Designing a nanobody against a NIPSNAP domain-containing protein from Microbacteriaceae

The surface covered by this binder is mostly helical, with contributions from neighbouring strands and a short loop. It combines greasy and aromatic side chains with charged ones, so a binder has to fill a hydrophobic patch while matching charges around it. The target is a NIPSNAP domain-containing protein from Microbacteriaceae, and the sequence used may be one domain of it. The binder is a nanobody, a single antibody domain that reaches its target through three loops, CDR1, CDR2 and CDR3. Structures and outcomes alike were computed, not measured: each variant was judged by how a structure prediction model rated its interface. Whether any of these designs really binds is unknown.

Target sequence: MNGAVVEIRRYIAHPGKRAELAKYMDRVVIPFVQARGVEVTASLLDQTDENAYIWIRSFQDESDRERKYEAIYQNPEWVETIAPVVSGLMDFDRAVITIASPTIE
Starting nanobody: QVQLVESGGGLVQPGRSLRLSCAASGYNISNSIMAWYRQAPGKQRELVASISDIGLTKYADSVKGRFTISRDNGKNTVYLQMNSLKPEDTAVYYCNVKGTDYWGQGTQVTVSS

Predicted complex (target, then binder):
């Protein structure tokens, strides 16, 4: 799709927490964002950095991304329940977020 | 041309609340980690709270349970709700885009009996 936005999110889990982070992402976070229209294309463990977790999602365009961000990240369940759990499993100061345009359709 | 403008500071009695705002212009904060720092006279600047693009938060131990960082990307603004203020919270509070040299001018918070 022209204008499509791919977002690659690389998280660094706290030492010893990556398996727990990945499980929570798969069982809670990903279903939560999928229910709100986000396409999640990958959930991955980095094979060279034992603390790194990667997930990839896509949006129709930047406006779609902004709209979904507002709907998801201001939701009370996210703010009061999900975000505190994720904050305890990873160091978001070390996260790398890449926003990209796809080259293959 | 990037500006971060803090507001909401003031003089308050211990136990009271203040809400700080940091309005950004010339820079879209939506994809950034935003932070509040504070600096008391004669002391080093210290991190008070930070918030990721998706609302993950971190707090200094001294403010946990009393301060809440939040963001409104639609208003390009970050907030710090400061409850149960103590004299040791007295400082200039600065807003920062983490990983950049973008800082606000600071807003003074003074807590005194």
């Amino acid at each position: 799709m022209n204008g499509a936005v791919v977002e690659i999110r690389r998280y660094i889990a706290h030492p010893g927490k990556r398996a727990e982070l990945a499980k929570y992402m798969d069982r809670v976070v990903i279903p939560f964002v999928q229910a709100r229209g986000v396409e999640v294309t990958a959930s991955l463990l980095d094979q060279t950095d034992e603390n790194a977790y990667i997930w990839i999602r896509s949006f129709q365009d930047e406006s779609d991304r902004e709209r979904k961000y507002e709907a998801i990240y201001q939701n009370p369940e996210w703010v009061e329940t999900i975000a505190p759990v994720v904050s305890g499993l990873m160091d978001f100061d070390r996260a790398v977020i890449t926003i990209a345009s796809p080259t293959i359709e | 041309q990037v500006q971060l403008v803090e507001s909401g500071g003031g003089l308050v009695q211990p136990g009271r609340s203040l809400r700080l705002s940091c309005a950004a212009s010339g820079y879209n904060i939506s994809n950034s980690i935003m932070a509040w720092y504070r600096q008391a006279p004669g002391k080093q600047r210290e991190l008070v709270a930070s918030i990721s693009d998706i609302g993950l938060t971190k707090y200094a131990d001294s403010v946990k349970g009393r301060f809440t960082i939040s963001r409104d990307n639609g208003k390009n603004t970050v907030y710090l709700q400061m409850n149960s203020l103590k004299p040791e919270d007295t400082a200039v509070y600065y807003c920062n885009v983490k990983g950049t040299d973008y800082w606000g001018q600071g807003t003074q918070v003074t807590v005194s009996s």

Residues are numbered sequentially along each chain, not by an antibody scheme. On the target, the helical part of the site includes Arg65, Tyr69, Tyr73, Trp78, Ala83, Val86, Ser87, Phe92 and Asp93; Arg9 and Tyr11 lie in strands, and Met90 and Asp91 in a loop. In the starting model, CDR2 of the binder did most of the work. Its Ile54 sat among target Arg9, Tyr69, Tyr73 and Trp78, and its Leu56 lay against Ala83, Val86, Met90 and Phe92. Binder Ser50 and Ser52 also touched Phe92, as did Ile33 from CDR1. Around this greasy centre, binder Asp53 paired with target Arg9, Lys58 with Asp91 and Asp93, and Lys98 of CDR3 with Asp93. Binder Asn31 hydrogen-bonded to Arg65, and the backbones of Ile54 and Thr57 hydrogen-bonded to Trp78 and Ser87.

The first variant carried Lys98Met, a swap in CDR3. It ranked worse, so the starting design remained the current lead. Lys98 had formed a salt bridge with target Asp93, whereas Met98 made only slight contact with it. The likely reason is charge: methionine is long enough to reach out but has no positive charge to offer an aspartate.

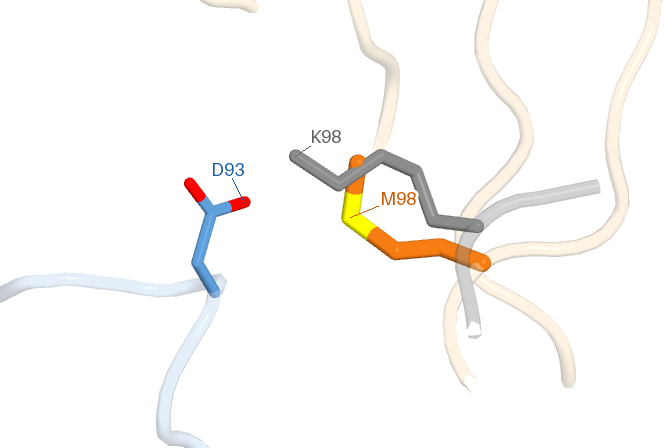
Lys98Met beside target Asp93, with the old side chain in gray, the new one in orange and the target residue in blue. Here and below, any dashes link polar atoms that lie close in one sampled model; the text follows the consensus of the predictions, so the two can differ.

Next came Gly55Ser, near the middle of CDR2. The modelled interface improved, and the swap was carried forward. Gly55 had only grazed target Ala83; Ser55 hydrogen-bonded through its side chain to the backbone of Tyr73. Glycine has no side chain with which to do this, so the small hydroxyl group probably accounts for the gain.

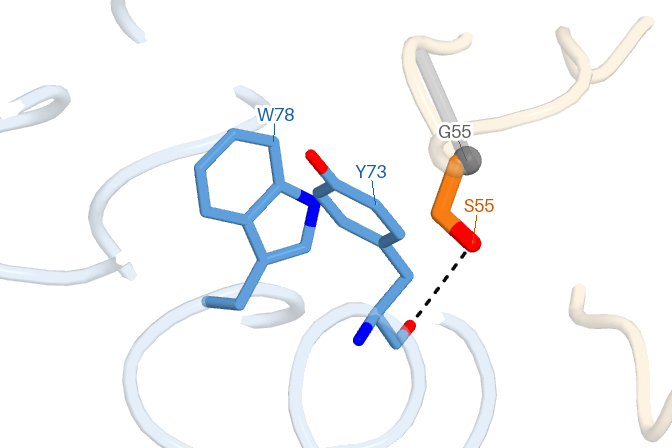
Gly55Ser, shown with target residues Tyr73 and Trp78.

The following variant placed an aromatic ring in CDR3 with Gly99Phe. This was predicted to be helpful, and Phe99 joined Ser55 in the current lead. Gly99 had made no lasting contact with the target, while Phe99 rested against Asp93, the same residue that Lys98 pairs with. The gain plausibly came from added contact surface where there had been no side chain at all.

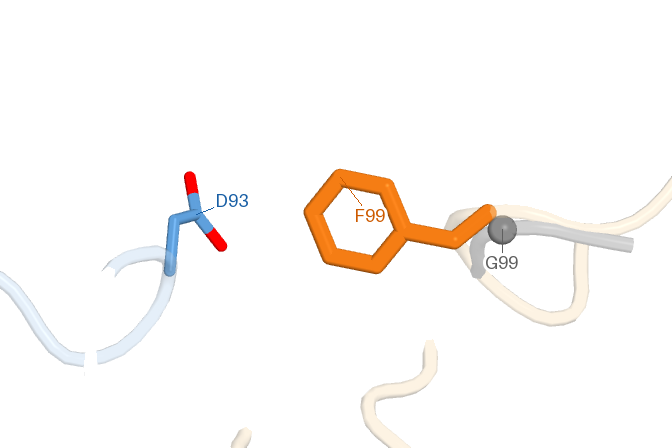
Gly99Phe, shown with target residue Asp93.

Two swaps were then made together, Asn31Gln/Asp53Glu, one in CDR1 and one in CDR2. The pair was expected to make a stronger binder, and both were kept. Each lengthened a side chain without changing its chemistry, and each preserved its old partner: Gln31 still hydrogen-bonded to target Arg65, and Glu53 still formed a salt bridge with Arg9. The extra reach may have suited these two arginines better, but the listed contacts do not show a difference, and nothing here separates the two contributions.

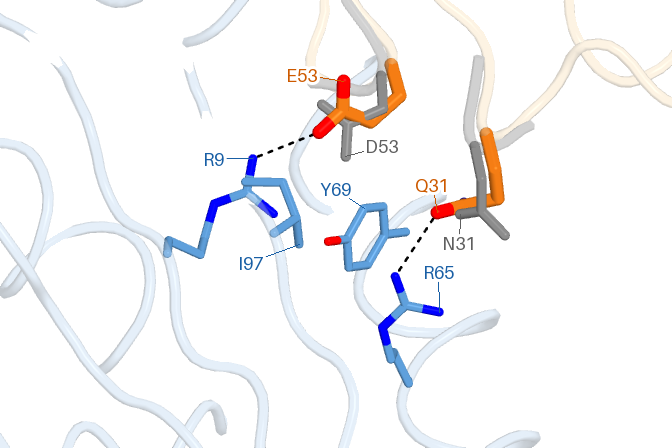
Asn31Gln/Asp53Glu, shown with target residues Arg9, Arg65, Tyr69 and Ile97.

Position 98 was revisited with Lys98Asn. Predicted affinity was far lower, and lysine stayed. The salt bridge to target Asp93 disappeared, and Asn98 found no lasting contact in its place. Asparagine is polar but uncharged, and also shorter than lysine, so it probably could not replace either the charge or the reach.

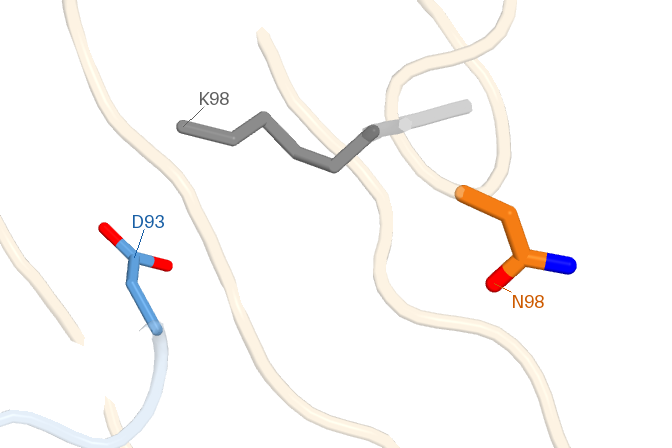
Lys98Asn, shown with target residue Asp93.

Another variant altered the centre of CDR2 with Ile54Thr/Leu56Pro. It ranked far worse and was dropped. The binder settled in a different pose, in which Thr54 touched target Glu80 and Pro56 had no lasting contact. Ile54 had previously sat among Arg9, Tyr69, Tyr73 and Trp78, and Leu56 among Ala83, Val86, Met90 and Phe92. Losing two greasy side chains at once probably weakened the hold on the hydrophobic patch, although the share of each swap cannot be told.

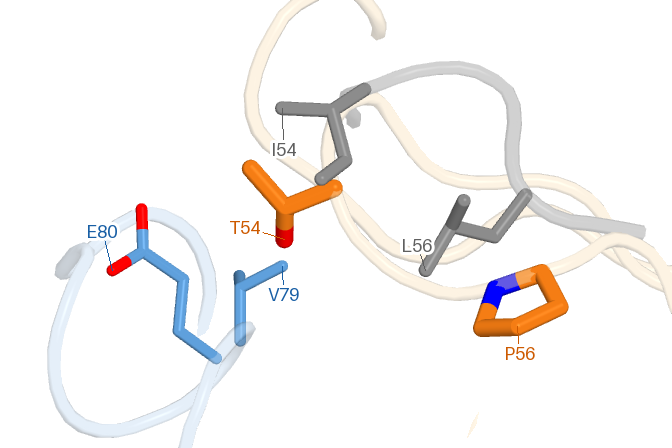
Ile54Thr/Leu56Pro, with the old binder laid onto the new pose, near target residues Val79 and Glu80.

Ile54Trp/Lys58Trp put two large aromatic residues into CDR2. The modelled interface deteriorated badly, and the current lead was unchanged. The model could not place this variant reliably, so its new contacts cannot be read. What was at stake is clearer: Ile54's place among the target's aromatic residues, and Lys58's salt bridges with Asp91 and Asp93. Tryptophan cannot supply the lost positive charge, which may be part of the problem, but the two swaps were not tested apart.

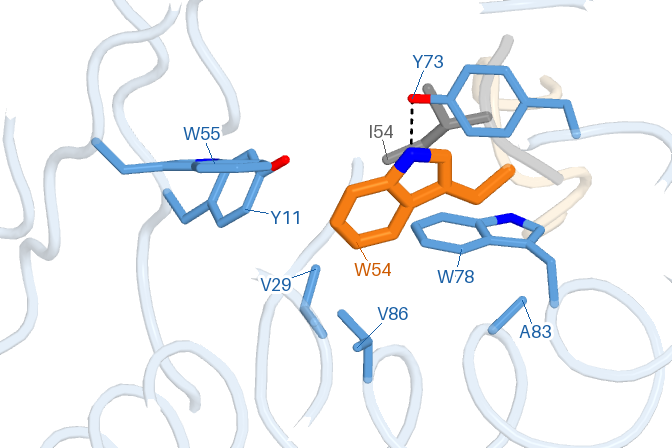
The Ile54Trp part of this variant, shown with target residues including Tyr11, Tyr73, Trp78, Ala83 and Val86.

With Leu56Trp, a single swap in CDR2, the variant was predicted to be far weaker, and leucine was retained. The contacts alone would not suggest this. Trp56 kept all of Leu56's partners, Ala83, Val86, Met90 and Phe92, and added Trp78 and Tyr11, with a hydrogen bond to the latter. One possible reading is that the side chain was simply too bulky for the space, but the contact list does not prove it.

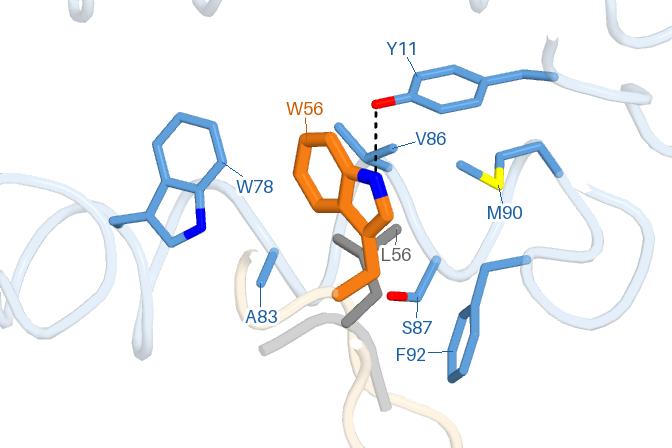
Leu56Trp, shown with target residues including Tyr11, Trp78, Ala83, Val86 and Phe92.

Leu56Ile/Phe99Ile paired a subtle change in CDR2 with a larger one in CDR3. It ranked far worse, and neither swap was carried forward. Ile56 still touched target Ala83, Val86 and Phe92 and gained Ser87, but lost Met90. Ile99 no longer reached Asp93. Elsewhere on the binder, Ile54 moved off Arg9 and onto Phe92, Ser50 left Phe92, and Lys58 lost its salt bridge with Asp91. The loop appears to have resettled less favourably, with blame left undivided between the swaps.

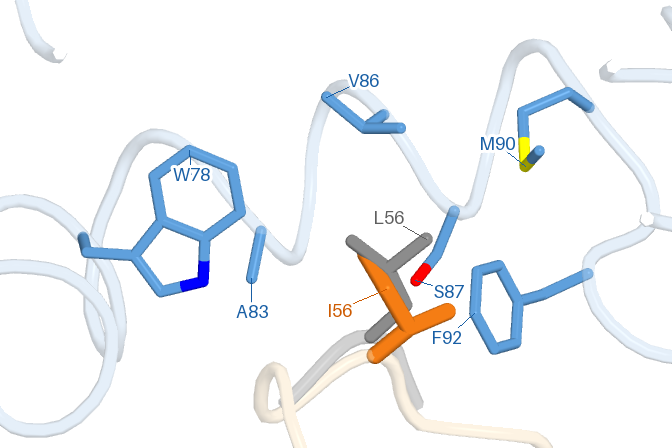
The Leu56Ile part of this variant, shown with target residues including Ala83, Val86, Met90 and Phe92.

Leu56Asn tested a polar side chain at the same CDR2 position. Predicted affinity was much lower, and the current lead stood. Asn56 gained a hydrogen bond to target Ser87 and kept Phe92, but gave up Ala83, Val86 and Met90; binder Lys58 also lost its salt bridge with Asp91. A polar group is probably a poor substitute for leucine against such a greasy surface, even with a new hydrogen bond.

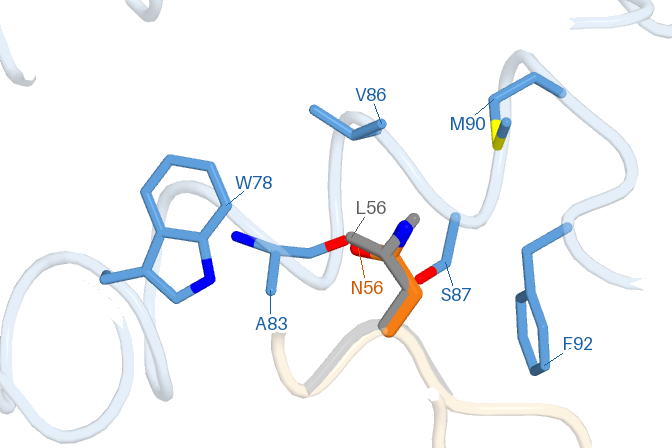
Leu56Asn, shown with target residues including Ala83, Val86, Ser87, Met90 and Phe92.

Ser55Glu returned to the position where serine had replaced glycine. The modelled interface became far worse, so Ser55 stayed. Its hydrogen bond to the backbone of target Tyr73 was lost, and Glu55 made only light contact with Tyr73, Trp78 and Ala83. Glutamate is larger than serine and negatively charged, and probably could not settle in the same small space.

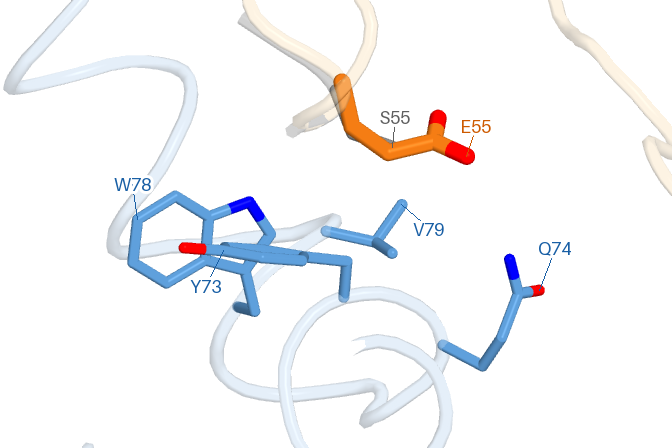
Ser55Glu, shown with target residues Tyr73, Gln74, Trp78 and Val79.

Leu56Arg brought a long, charged side chain to CDR2. It was expected to be a far weaker binder and was not kept. The model gave no dependable placement, so there are no new contacts to interpret. Leu56 had been lying against Ala83, Val86, Met90 and Phe92, and a positive charge is likely to be unwelcome among them.

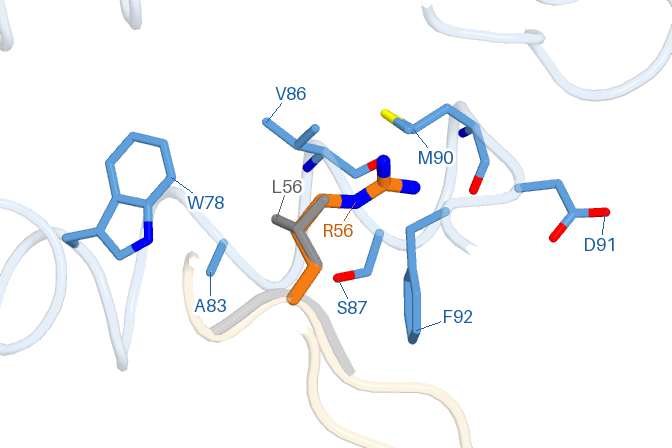
Leu56Arg, laid onto the earlier design's pose, near target residues including Ala83, Val86, Met90 and Phe92.

Gln31Asn/Leu56Ile restored the original CDR1 residue and again put isoleucine in CDR2. This variant also ranked far worse, leaving Gln31 and Leu56 in place. Asn31 kept the hydrogen bond to target Arg65. Ile56 touched Val86, Ser87 and Phe92 but lost Ala83 and Met90, while Ser50 and Lys58 both came away from Phe92, and Glu53 and Ile54 moved onto it. Isoleucine, branched closer to the backbone than leucine, may fill this spot less well, yet here too it came with a second swap.

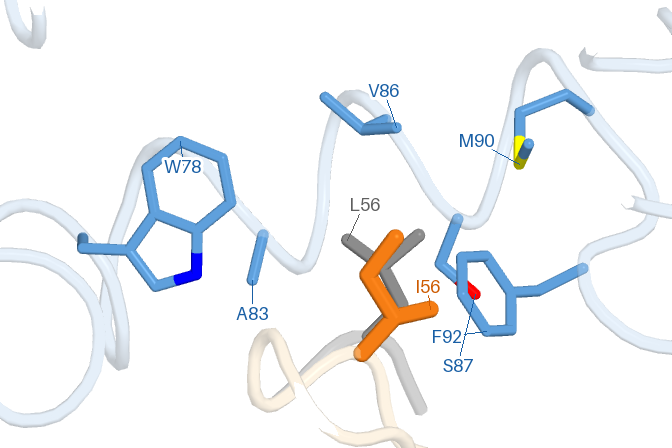
The Leu56Ile part of this variant, shown with target residues including Ala83, Val86, Ser87 and Phe92.

Ser50Tyr/Ile51Pro changed the start of CDR2. The outcome was a far worse rank, and the current lead was kept. Ser50 had rested on target Phe92 and Ile51 had only brushed it; the new residues could not be placed with confidence. Tyrosine is much bulkier than serine and proline restricts the backbone, so either could have disturbed the loop, and the result does not say which.

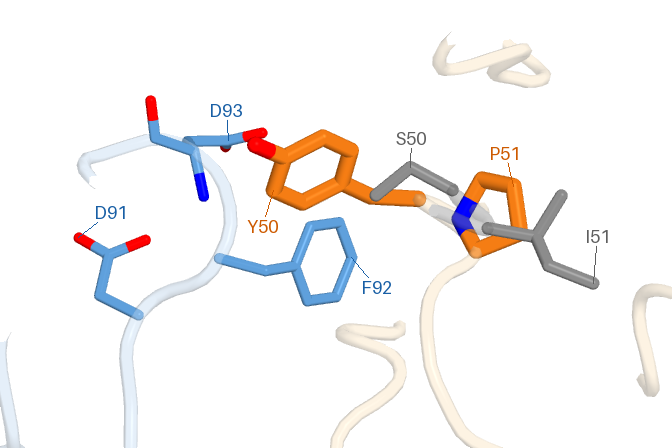
Ser50Tyr/Ile51Pro, laid onto the earlier design's pose, near target residues Asp91, Phe92 and Asp93.

Leu56Phe tried a smaller aromatic ring than tryptophan in CDR2. It was predicted to be harmful, and leucine stayed. Phe56 held on to Ala83, Val86, Met90 and Phe92 and added target Tyr11 and Trp78. As with tryptophan, more contacts did not bring a better prediction; excess bulk is a plausible cause, though the contacts do not settle it.

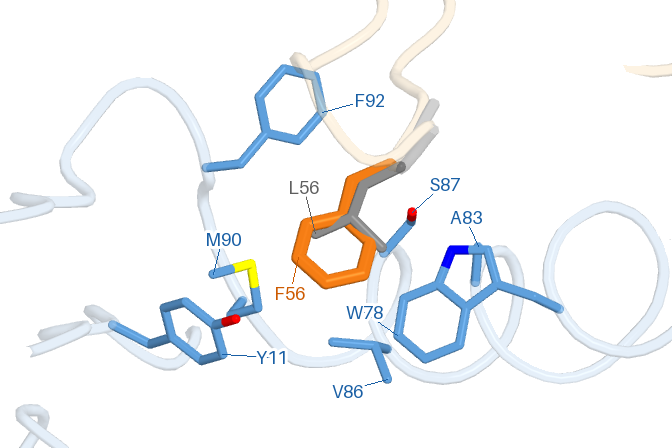
Leu56Phe, shown with target residues including Tyr11, Trp78, Ala83, Val86 and Phe92.

Ile33Tyr, in CDR1, ranked worse than the current lead and was set aside. Tyr33 kept its contact with target Phe92 and added a side-chain hydrogen bond to that residue's backbone. Meanwhile, binder Phe99 lost its contact with Asp93. The larger side chain may have disturbed its surroundings, costing more than the new bond returned.

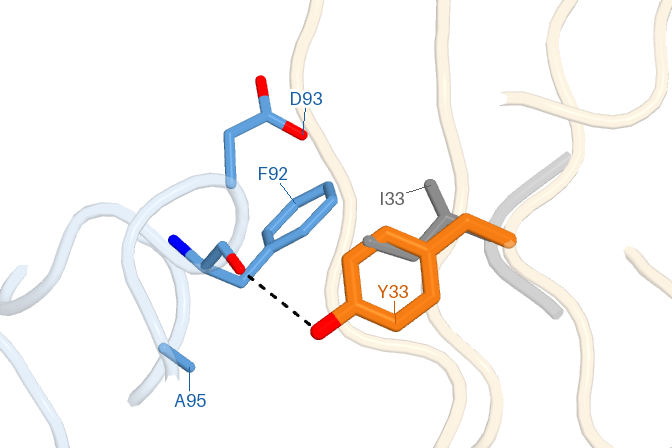
Ile33Tyr, shown with target residues Phe92, Asp93 and Ala95.

The best design overall therefore carried Asn31Gln, Asp53Glu, Gly55Ser and Gly99Phe. It ranked far better than the start, and its interface was modelled with confidence.

Final nanobody: QVQLVESGGGLVQPGRSLRLSCAASGYNISQSIMAWYRQAPGKQRELVASISEISLTKYADSVKGRFTISRDNGKNTVYLQMNSLKPEDTAVYYCNVKFTDYWGQGTQVTVSS

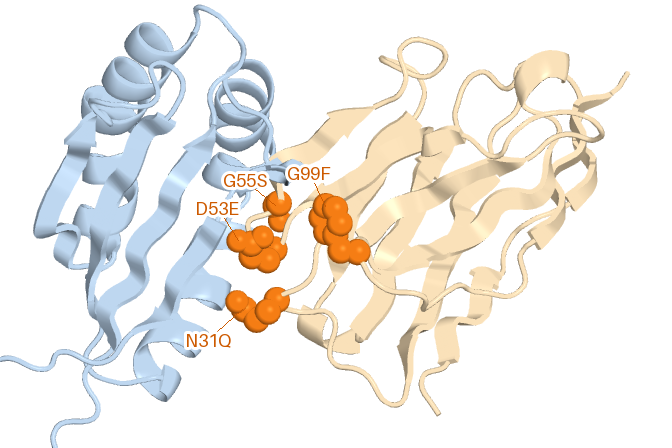
The whole final complex, with the target in pale blue, the binder in pale orange and the side chains that differ from the start as orange spheres.

What the predictions favor for this target is a greasy CDR2 centre framed by well-matched charges. Position 56 is the most thoroughly tested: leucine was preferred over the larger phenylalanine and tryptophan, and over polar asparagine and charged arginine. Isoleucine and proline also did poorly there, but only alongside other swaps. Ile54 appears to suit the aromatic surroundings of Tyr69, Tyr73 and Trp78, although it too was never changed alone. Position 55 favors a small polar side chain, serine over both glycine and glutamate.

Among the charged positions, 98 calls for lysine opposite Asp93, since neither methionine nor asparagine sufficed. Lys58 faces Asp91 and Asp93 and looks worth keeping, though its own contribution was not isolated. An acidic residue at 53 opposite Arg9 and a polar one at 31 opposite Arg65 fit the models, with the longer glutamate and glutamine favored as a pair. At 99, phenylalanine was favored over glycine, and at 33, isoleucine over tyrosine. The things to avoid are extra bulk at 56, polarity or charge in the greasy centre, and loss of the positive charge facing Asp93. A longer list of contacts is not in itself a sign of a better design: several variants gained contacts and were still predicted to bind less well.